Redesigning a minibinder against an Oppiidae short-chain dehydrogenase

The target was a short-chain dehydrogenase from Oppiidae: MEIKFTGIGKALVQKLISCEAFVIALDCRVDQLRLLEDEFKGNIETICVDLNDWNGVQSALNSVDRIDLVVNNAGICLLESVGCISEESVDRQLALNTKALINVSQTVAQQWIESARKGAIVNISSQSSMRALRDHLVYCATKGAVDQITRVLALELAAHRIRVNAVQPTVVWTDLAKIVWADPVVSGAMKSRIPMGRFAEPEEVADAVAFLLSDRAAMITGATLPVDGGFLCT

The starting minibinder was: PSEEARELFEELLELLEENGLSTEQVEELFEAGELSEEVLEEGLDVFEAIFENARRNGPSIDRYAGAANYAPDEKRRERRRARR

Computed backbone of the complex, before any changes:
């Protein structure tokens, strides 16, 4: 399983371990991986690799004895208005949010096909895949791409008993979000656009991911599931 | 809290105040020991980007929505360290 610490990743690790999974966390940040190892010792293995290193990721994933499930959680957002978008920003967001996801997904899927084993993939998309947000042109584009990548992977891998789905969270109440949304006028304005009137908790996203990975979702593939308190339905 | 964390906290408060945002919740979280140095630095990266874009293009609530995934900005962090 792939984890990047964007505020949801720890909740994903905790949830999967509580479901008796052994977690393999890939990240380029050694200090973050060490924190995970310390907290979840005995239930986690970490691999330090840059997700933008195409061949390095393939080598890392091929060194793992057995992978049953994948979560593609890594992503970045850079805020830029139309007219101010740099090529570097486009390249960075596309590379991590889309290209790395394709690479991980196909590398593990090939292992499953060659060994005739079933599998499941969940991609962390966003409400921004479906709703335009000011200054998010590139980020929105990358998450829209994740949704279509999810559908194509599901289509091509279904015959191999491999399911591929995405979740589309709204604002998730992470430690960083508590700072960013601290002003009650700012947070109130965004909450008013969410029918349930609150932000999602990291654990609520993790719960949806765990469901989609489980055999309880056996007939669910190619789906994009909002975890957004109704944001996208309005 | 470390000296680095306190410096980052004070810089964040100044930035929020300069831009008319409430500091109360950030102050409460810091006093409770709930803000790590990394989270404070991430918050500074985010707000600097939000306010730069707001100066160019007017304010927008939408900018806050992408903030949770904002990439670390080592150039901004280097400028902050140099200013000290």
């Amino acid at each position: 399983m792939e984890i990047k610490f964007t505020g949801i990743g720890k909740a994903l690790v905790q949830k999967l371990i509580s479901c008796e999974a052994f977690v393999i966390a890939l990240d380029c940040r050694v200090d973050q991986l060490r924190l995970l190892e310390d907290e979840f010792k005995g239930n986690i293995e970490t691999i330090c690799v840059d997700l933008n290193d195409w061949n390095g990721v393939q080598s890392a994933l091929n060194s793992v004895d057995r992978i049953d499930l994948v979560v593609n959680n890594a992503g970045i957002c850079l805020l830029e208005s139309v007219g101010c978008i740099s090529e570097e920003s486009v390249d960075r967001q596309l590379a991590l949010n889309t290209k790395a996801l394709i690479n991980v997904s196909q590398t593990v899927a090939q292992q499953w096909i060659e060994s005739a084993r079933k599998g499941a993939i969940v991609n962390i998309s966003s409400q921004s895949s479906m709703r335009a947000l000011r200054d998010h042109l590139v980020y929105c584009a990358t998450k829209g791409a994740v949704d279509q990548i999810t559908r194509v992977l599901a289509l091509e891998l279904a015959a191999h008993r491999i399911r591929v789905n995405a979740v589309q969270p709204t604002v998730v109440w992470t430690d960083l979000a508590k700072i960013v949304w601290a002003d009650p006028v700012v947070s109130g304005a965004m909450k008013s656009r969410i029918p349930m009137g609150r932000f999602a908790e990291p654990e609520e996203v993790a719960d949806a991911v765990a469901f989609l990975l489980s055999d309880r979702a056996a007939m669910i593939t190619g789906a994009t599931l909002p975890v957004d308190g109704g944001f996208l339905c309005t | 809290p470390s000296e680095e964390a306190r410096e980052l906290f004070e810089e964040l408060l100044e930035l929020l105040e300069e831009n008319g945002l409430s500091t109360e919740q950030v102050e409460e979280l810091f006093e409770a020991g709930e803000l790590s140095e990394e989270v404070l630095e991430e918050g500074l990266d985010v707000f600097e980007a939000i306010f730069e874009n707001a100066r160019r293009n007017g304010p927008s609530i939408d900018r806050y929505a992408g903030a949770a995934n904002y990439a670390p900005d080592e150039k901004r962090r280097e400028r902050r360290r140099a200013r000290r």

Nothing here was measured; every structure and every outcome is a computed prediction.

The first candidate was R63->Y/G66->F: a far worse predicted binder than the starting design. In the binder's fourth helix, R63 had formed a salt bridge with target D135. The uncharged tyrosine lost that pairing and lay against target W181. G66 had made a backbone hydrogen bond to target H136, whereas F66 only grazed target C77. The binder also shifted, and its I61 left target W181 and V186. Neither substitution was kept.

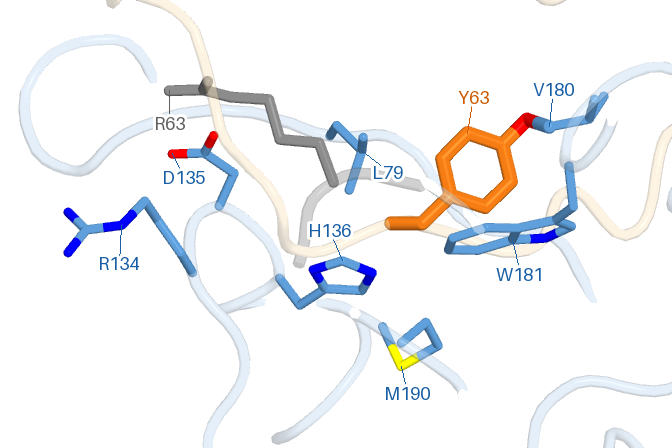
R63->Y, with the old side chain in gray, the new one in orange and target residues, including D135 and W181, in blue. These views use one predicted model apiece and draw its polar contacts as dashes; only those that persist from model to model count as bonds in the text.

In simulations of the complex, Q25->R/R63->Y was predicted to bind more favorably than the starting design. This time Y63 rested against target L79, R134 and D135 and hydrogen-bonded to D135, showing how tyrosine can offer both a packing surface and a polar partner for a carboxylate. In the second helix, R25 stayed against target A182 but lost the glutamine's hydrogen bond to the backbone of target K178. The pose shifted, and binder N53 gained a hydrogen bond to target D135. Neither substitution could be credited alone, and both were carried forward in the best design so far.

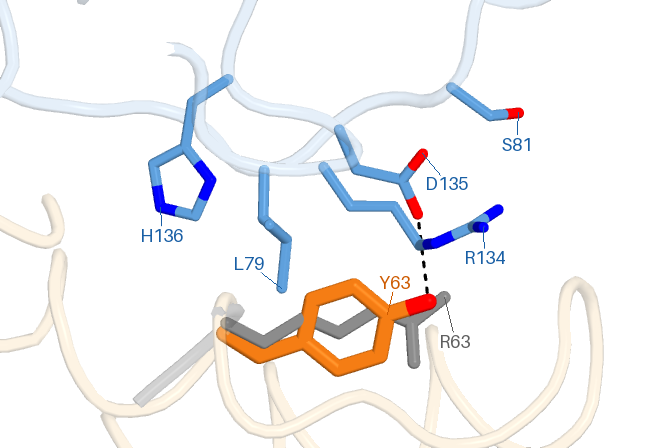
R63->Y beside target L79, R134 and D135.

The L35->D/E42->L/Y63->T candidate showed greatly reduced predicted binding and was dropped. It could not be placed reliably on the target, so only the old contacts offered clues. L35, in a binder loop, had touched target I179, a nonpolar neighbor that probably suited aspartate poorly. E42, in the third helix, had lain against target L176, and threonine at 63 was likely too short to reproduce the tyrosine's contacts.

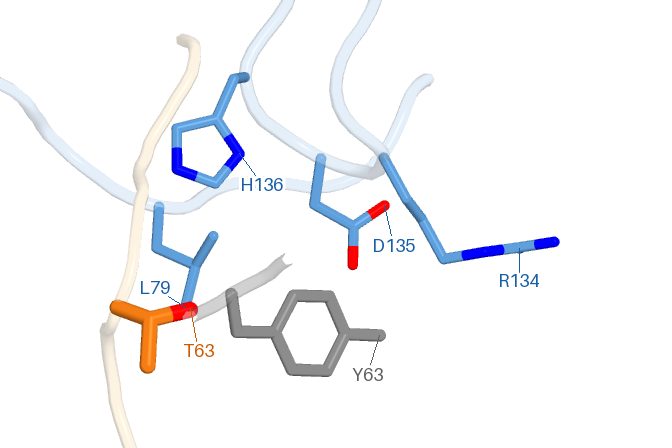
Y63->T laid onto the earlier design's pose, near target L79, R134 and D135.

Introducing G66->F/N69->P/E74->L gave much looser predicted binding, with no dependable pose. Binder G66 had only brushed the target, and E74 had no lasting contact. Binder N69, however, had hydrogen-bonded to target Y139 and paired backbone to backbone with target C77. Proline has neither an amide side chain nor a backbone NH, which made it a plausible culprit, though an unproven one. All three substitutions were discarded.

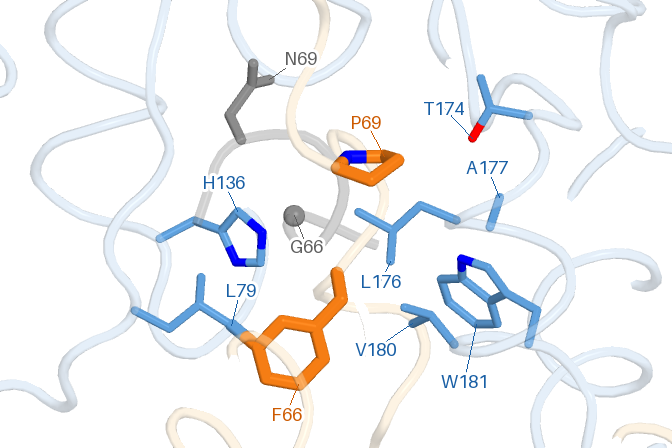
N69->P and G66->F, with target residues including L79, H136 and W181.

Next assessed was S60->A/G66->A, whose computed binding was far weaker than that of the best design so far. S60, in the loop before the binder's fourth helix, had leaned on target R134, while G66 sat at the edge of target C77, L133 and H136. No trustworthy complex emerged, and the old contacts did not explain why such small changes cost so much.

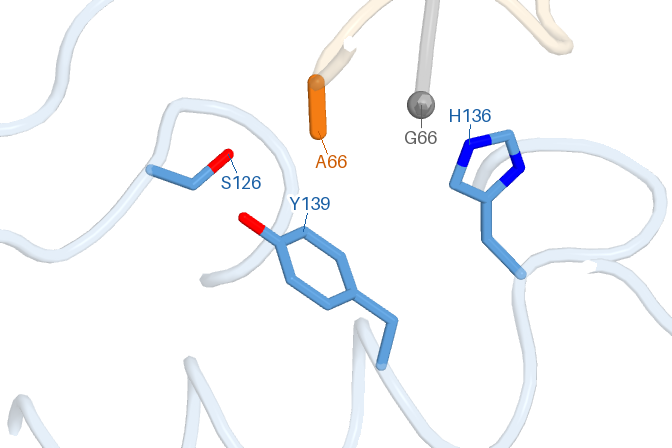
G66->A near target S126, H136 and Y139.

Then came V46->Y/D62->W/N69->Y: a far worse binder in the prediction, without a settled pose. Binder D62 had made a salt bridge with target R193 and a hydrogen bond to the backbone of target R134, and binder V46 had fitted against target L176 and V180. Large rings at all three sites removed the charge pair and may also have crowded the interface, including the polar contacts of binder N69.

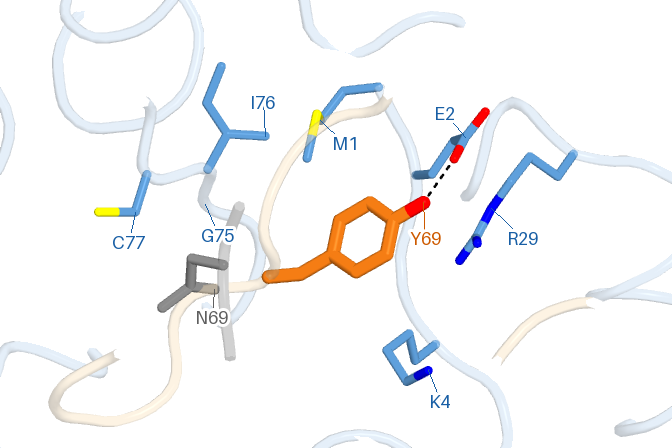
N69->Y among target residues including K4, G75, I76 and C77.

In the modelled complex, Y63->N/A65->Y was expected to bind less favorably than the best design so far. Binder A65 had touched only target L133, while Y65 also reached target Q127, T170 and V171 and made hydrogen bonds to target S126, H136 and the backbone of P169. Meanwhile, binder N63 kept target L79 but lost R134 and D135. The loss at 63 may have outweighed the gains at 65; in any case, a richer set of contacts at one position did not make a better design.

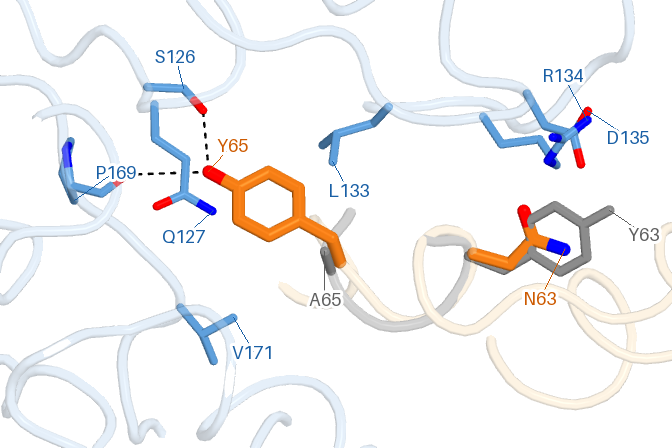
A65->Y and Y63->N, with target residues including S126, Q127, L133 and D135.

The N69->G/Y70->R candidate showed sharply reduced binding in the prediction. Glycine held none of the asparagine's contacts with target G75, I76, C77 and Y139. In the following binder loop, Y70 had lain on target C77 and L79 and hydrogen-bonded to H136, but arginine merely skimmed target Y139. The binder moved and lost contacts as far away as its S22, suggesting that this segment helped position the whole molecule.

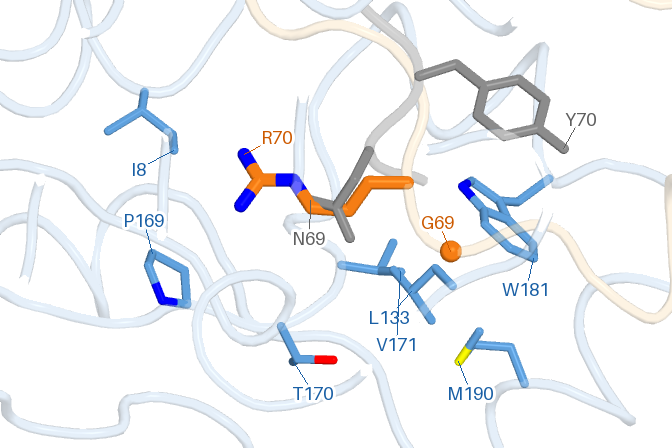
Y70->R and N69->G, with the old binder laid onto the new pose, near target L133, T170 and W181.

With L29->M/F47->Q/A49->L introduced, the expected binding was looser. Binder M29 touched target K178 as leucine had, and L49 made firmer contact with target L79 than alanine had. In the third helix, F47 had covered target I179 and V180, whereas glutamine hydrogen-bonded to the backbone of V180. Binder E42 and V46 also lost target L176. Trading nonpolar packing for a hydrogen bond was probably a poor exchange on this hydrophobic patch.

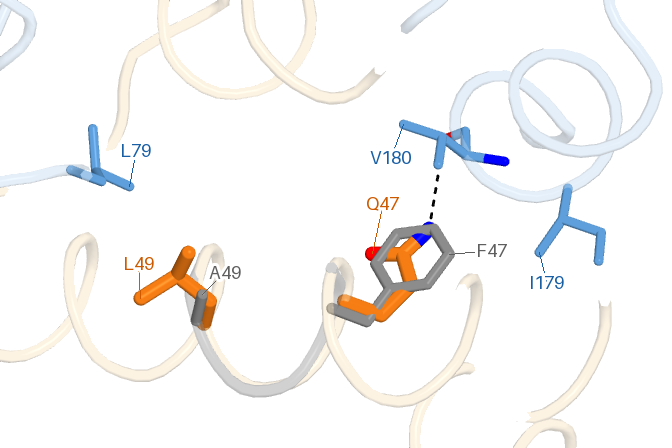
F47->Q and A49->L beside target L79, I179 and V180.

For D62->A/P72->L, predicted binding was much weaker than that of the best design so far, and the binder's placement was uncertain. Alanine could not keep the aspartate's salt bridge with target R193, a likely cause of the loss. Binder P72 had no stable contact with the target, but proline restrains a loop, so its replacement could also have mattered.

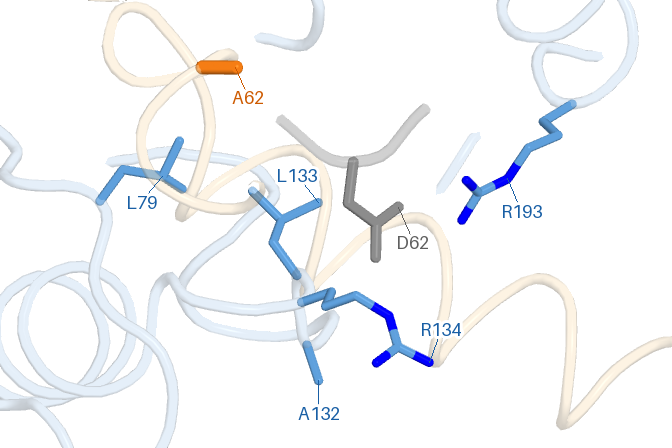
D62->A laid onto the earlier design's pose, near target L133, R134 and R193.

The next candidate was R25->I/L40->S/S60->E: a far worse predicted binder, again lacking a reliable pose. Binder R25 had touched target A182, and S60 had touched target R134. Glutamate near an arginine might look attractive, but no benefit was evident in this combination. Binder L40 had scarcely reached target I179, so any harm from serine there may have come through the binder's own helix packing.

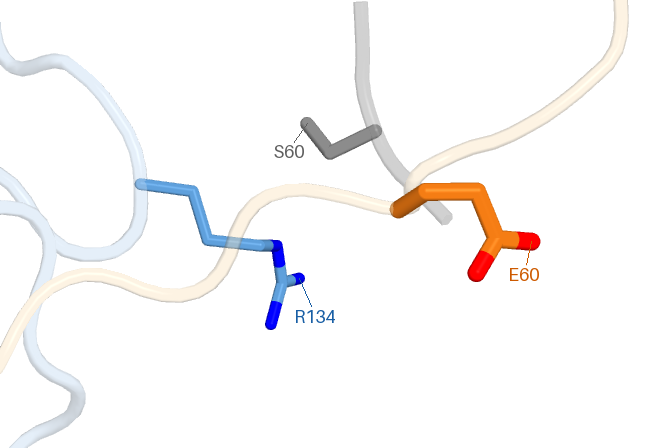
S60->E laid onto the earlier design's pose, beside target R134.

When simulated with the target, S22->Y/V26->Y/D62->I was predicted to bind far less favorably than the best design so far, and no convincing arrangement was found. S22, in a binder loop, had held target D183 through packing and a backbone hydrogen bond, and binder V26 had lightly touched target I179 and A182. Tyrosines may have been too bulky there. Isoleucine also removed the charge facing target R193, a loss shared with the other failed replacements of binder D62.

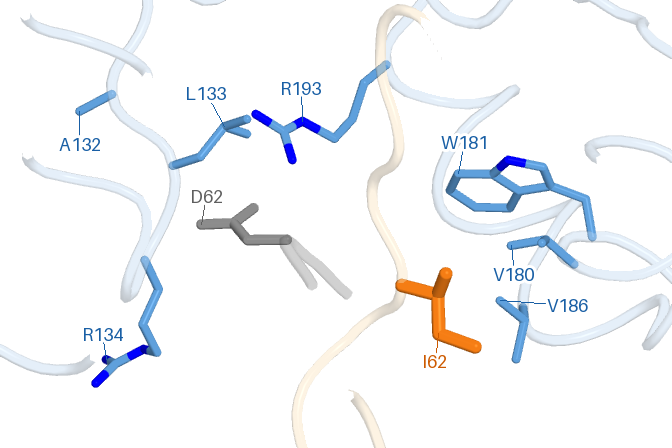
D62->I laid onto the earlier design's pose, with target residues including L133, R134 and R193.

The E42->Y/A65->F candidate showed much reduced computed binding and no well-defined pose. Binder E42 had rested on target L176, and A65 on target L133. Tyrosine at 65 had earlier found polar partners, although in a losing candidate. Phenylalanine offered similar bulk without a hydroxyl and may have fitted less well, but its effect could not be separated from that of Y42.

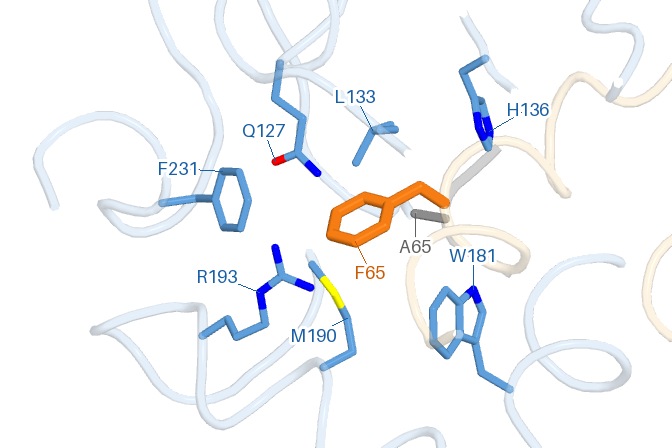
A65->F among target residues including Q127, L133, H136 and W181.

Introducing Y63->S/K75->R loosened the predicted binding. Serine still hydrogen-bonded to target D135 but gave up the ring's packing on target L79, R134 and D135. The pose shifted, and binder N53 lost its own hydrogen bond to target D135. Position 75, in the binder's fifth helix, made no lasting contact before or after, which suggested that the ring at 63 contributed something a hydroxyl alone could not.

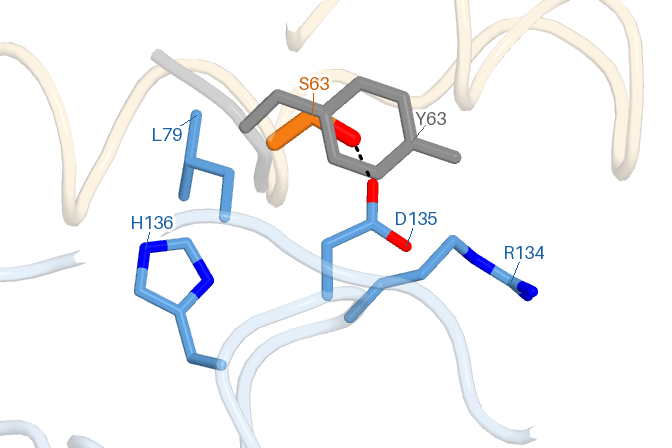
Y63->S beside target L79, R134, D135 and H136.

When N57->S/A68->N/N69->W was assessed, its modelled binding was weaker than that of the best design so far. Binder S57 preserved the hydrogen bond to target S81, and N68 exchanged the alanine's backbone bond to target K4 for contacts with target I8 and V172. W69 packed against target K4, G75 and I76 and bonded to the G75 backbone, but lost the hydrogen bonds to target C77 and Y139. The new contacts apparently did not repay those losses.

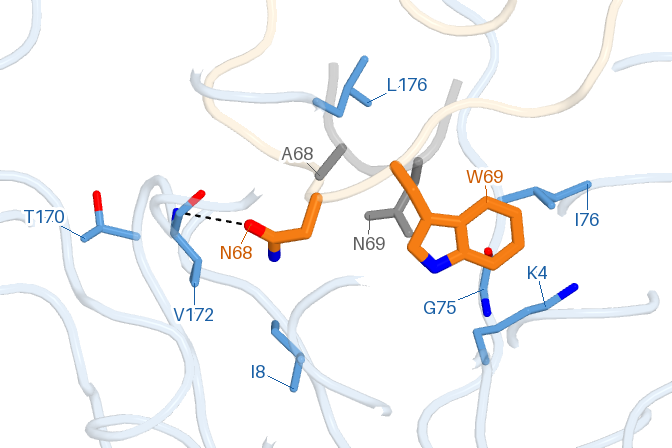
N69->W and A68->N, with target residues including K4, G75, I76 and V172.

Then came E17->R/G66->F/K75->E: a better predicted binder, and all three substitutions were kept. Where glycine had made only glancing contact, F66 packed against target C77, L79 and H136 and made a backbone hydrogen bond to H136. Binder N69 gained a hydrogen bond to the backbone of target G75, and binder I61 reached target M190, although binder V46, A65 and A68 lost contacts. Binder positions 17 and 75 made no steady contact before or after, so the ring was the most visible explanation, though it was never tested alone. F66 and Y63 had fared badly together in the first candidate, which lacked R17, R25 and E75 and took a different pose; the contacts did not reveal why that background mattered.

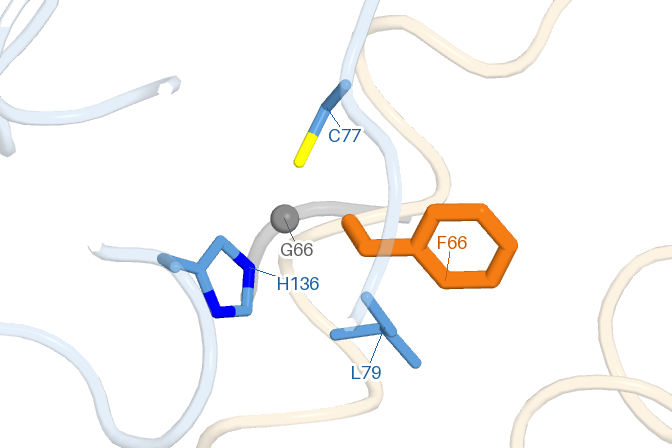
G66->F beside target C77, L79 and H136.

That candidate was the best overall. It carried E17->R/Q25->R/R63->Y/G66->F/K75->E and was predicted to bind far better than the starting design, with a confidently modelled interface. Its sequence was: PSEEARELFEELLELLRENGLSTERVEELFEAGELSEEVLEEGLDVFEAIFENARRNGPSIDYYAFAANYAPDEERRERRRARR

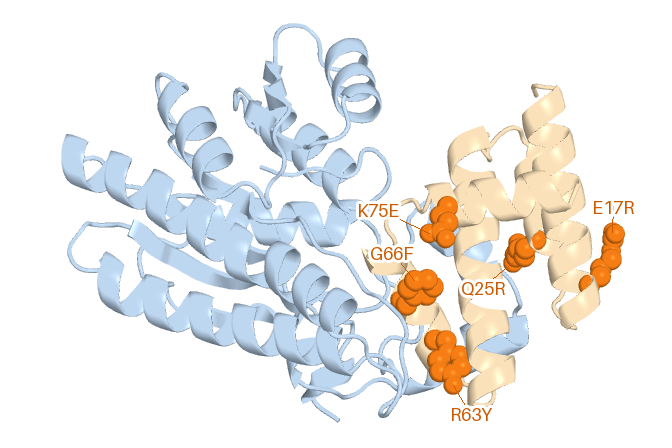
The whole final complex, with the target in pale blue, the binder in pale orange and the side chains that differ from the start as orange spheres.

The predictions favored an interface centered on the binder's fourth helix. They favored aspartate at 62, pairing with target R193 and the backbone of R134; tyrosine at 63, packing on target L79 and R134 while bonding to D135; and asparagine at 69, with hydrogen bonds to target G75, C77 and Y139. Phenylalanine at 66 suited target C77, L79 and H136, but succeeded only alongside the other retained substitutions. Around this center, the favored design kept nonpolar binder residues L12, V26, L35, V39, V46 and F47 on target I179 and V180, with binder I61 and Y64 extending the cover to target W181, V186, A189 and M190.

The predictions disfavored candidates that removed the charge at binder position 62, shortened the side chain at 63, replaced S60 or N69, put polar groups at 35 or 47, or added large rings at 26, 42, 46 or 65. Because substitutions always came in groups, each of these preferences is an inference. Overall, added packing was favored when the polar anchors at 62 and 69 and the tyrosine at 63 stayed engaged.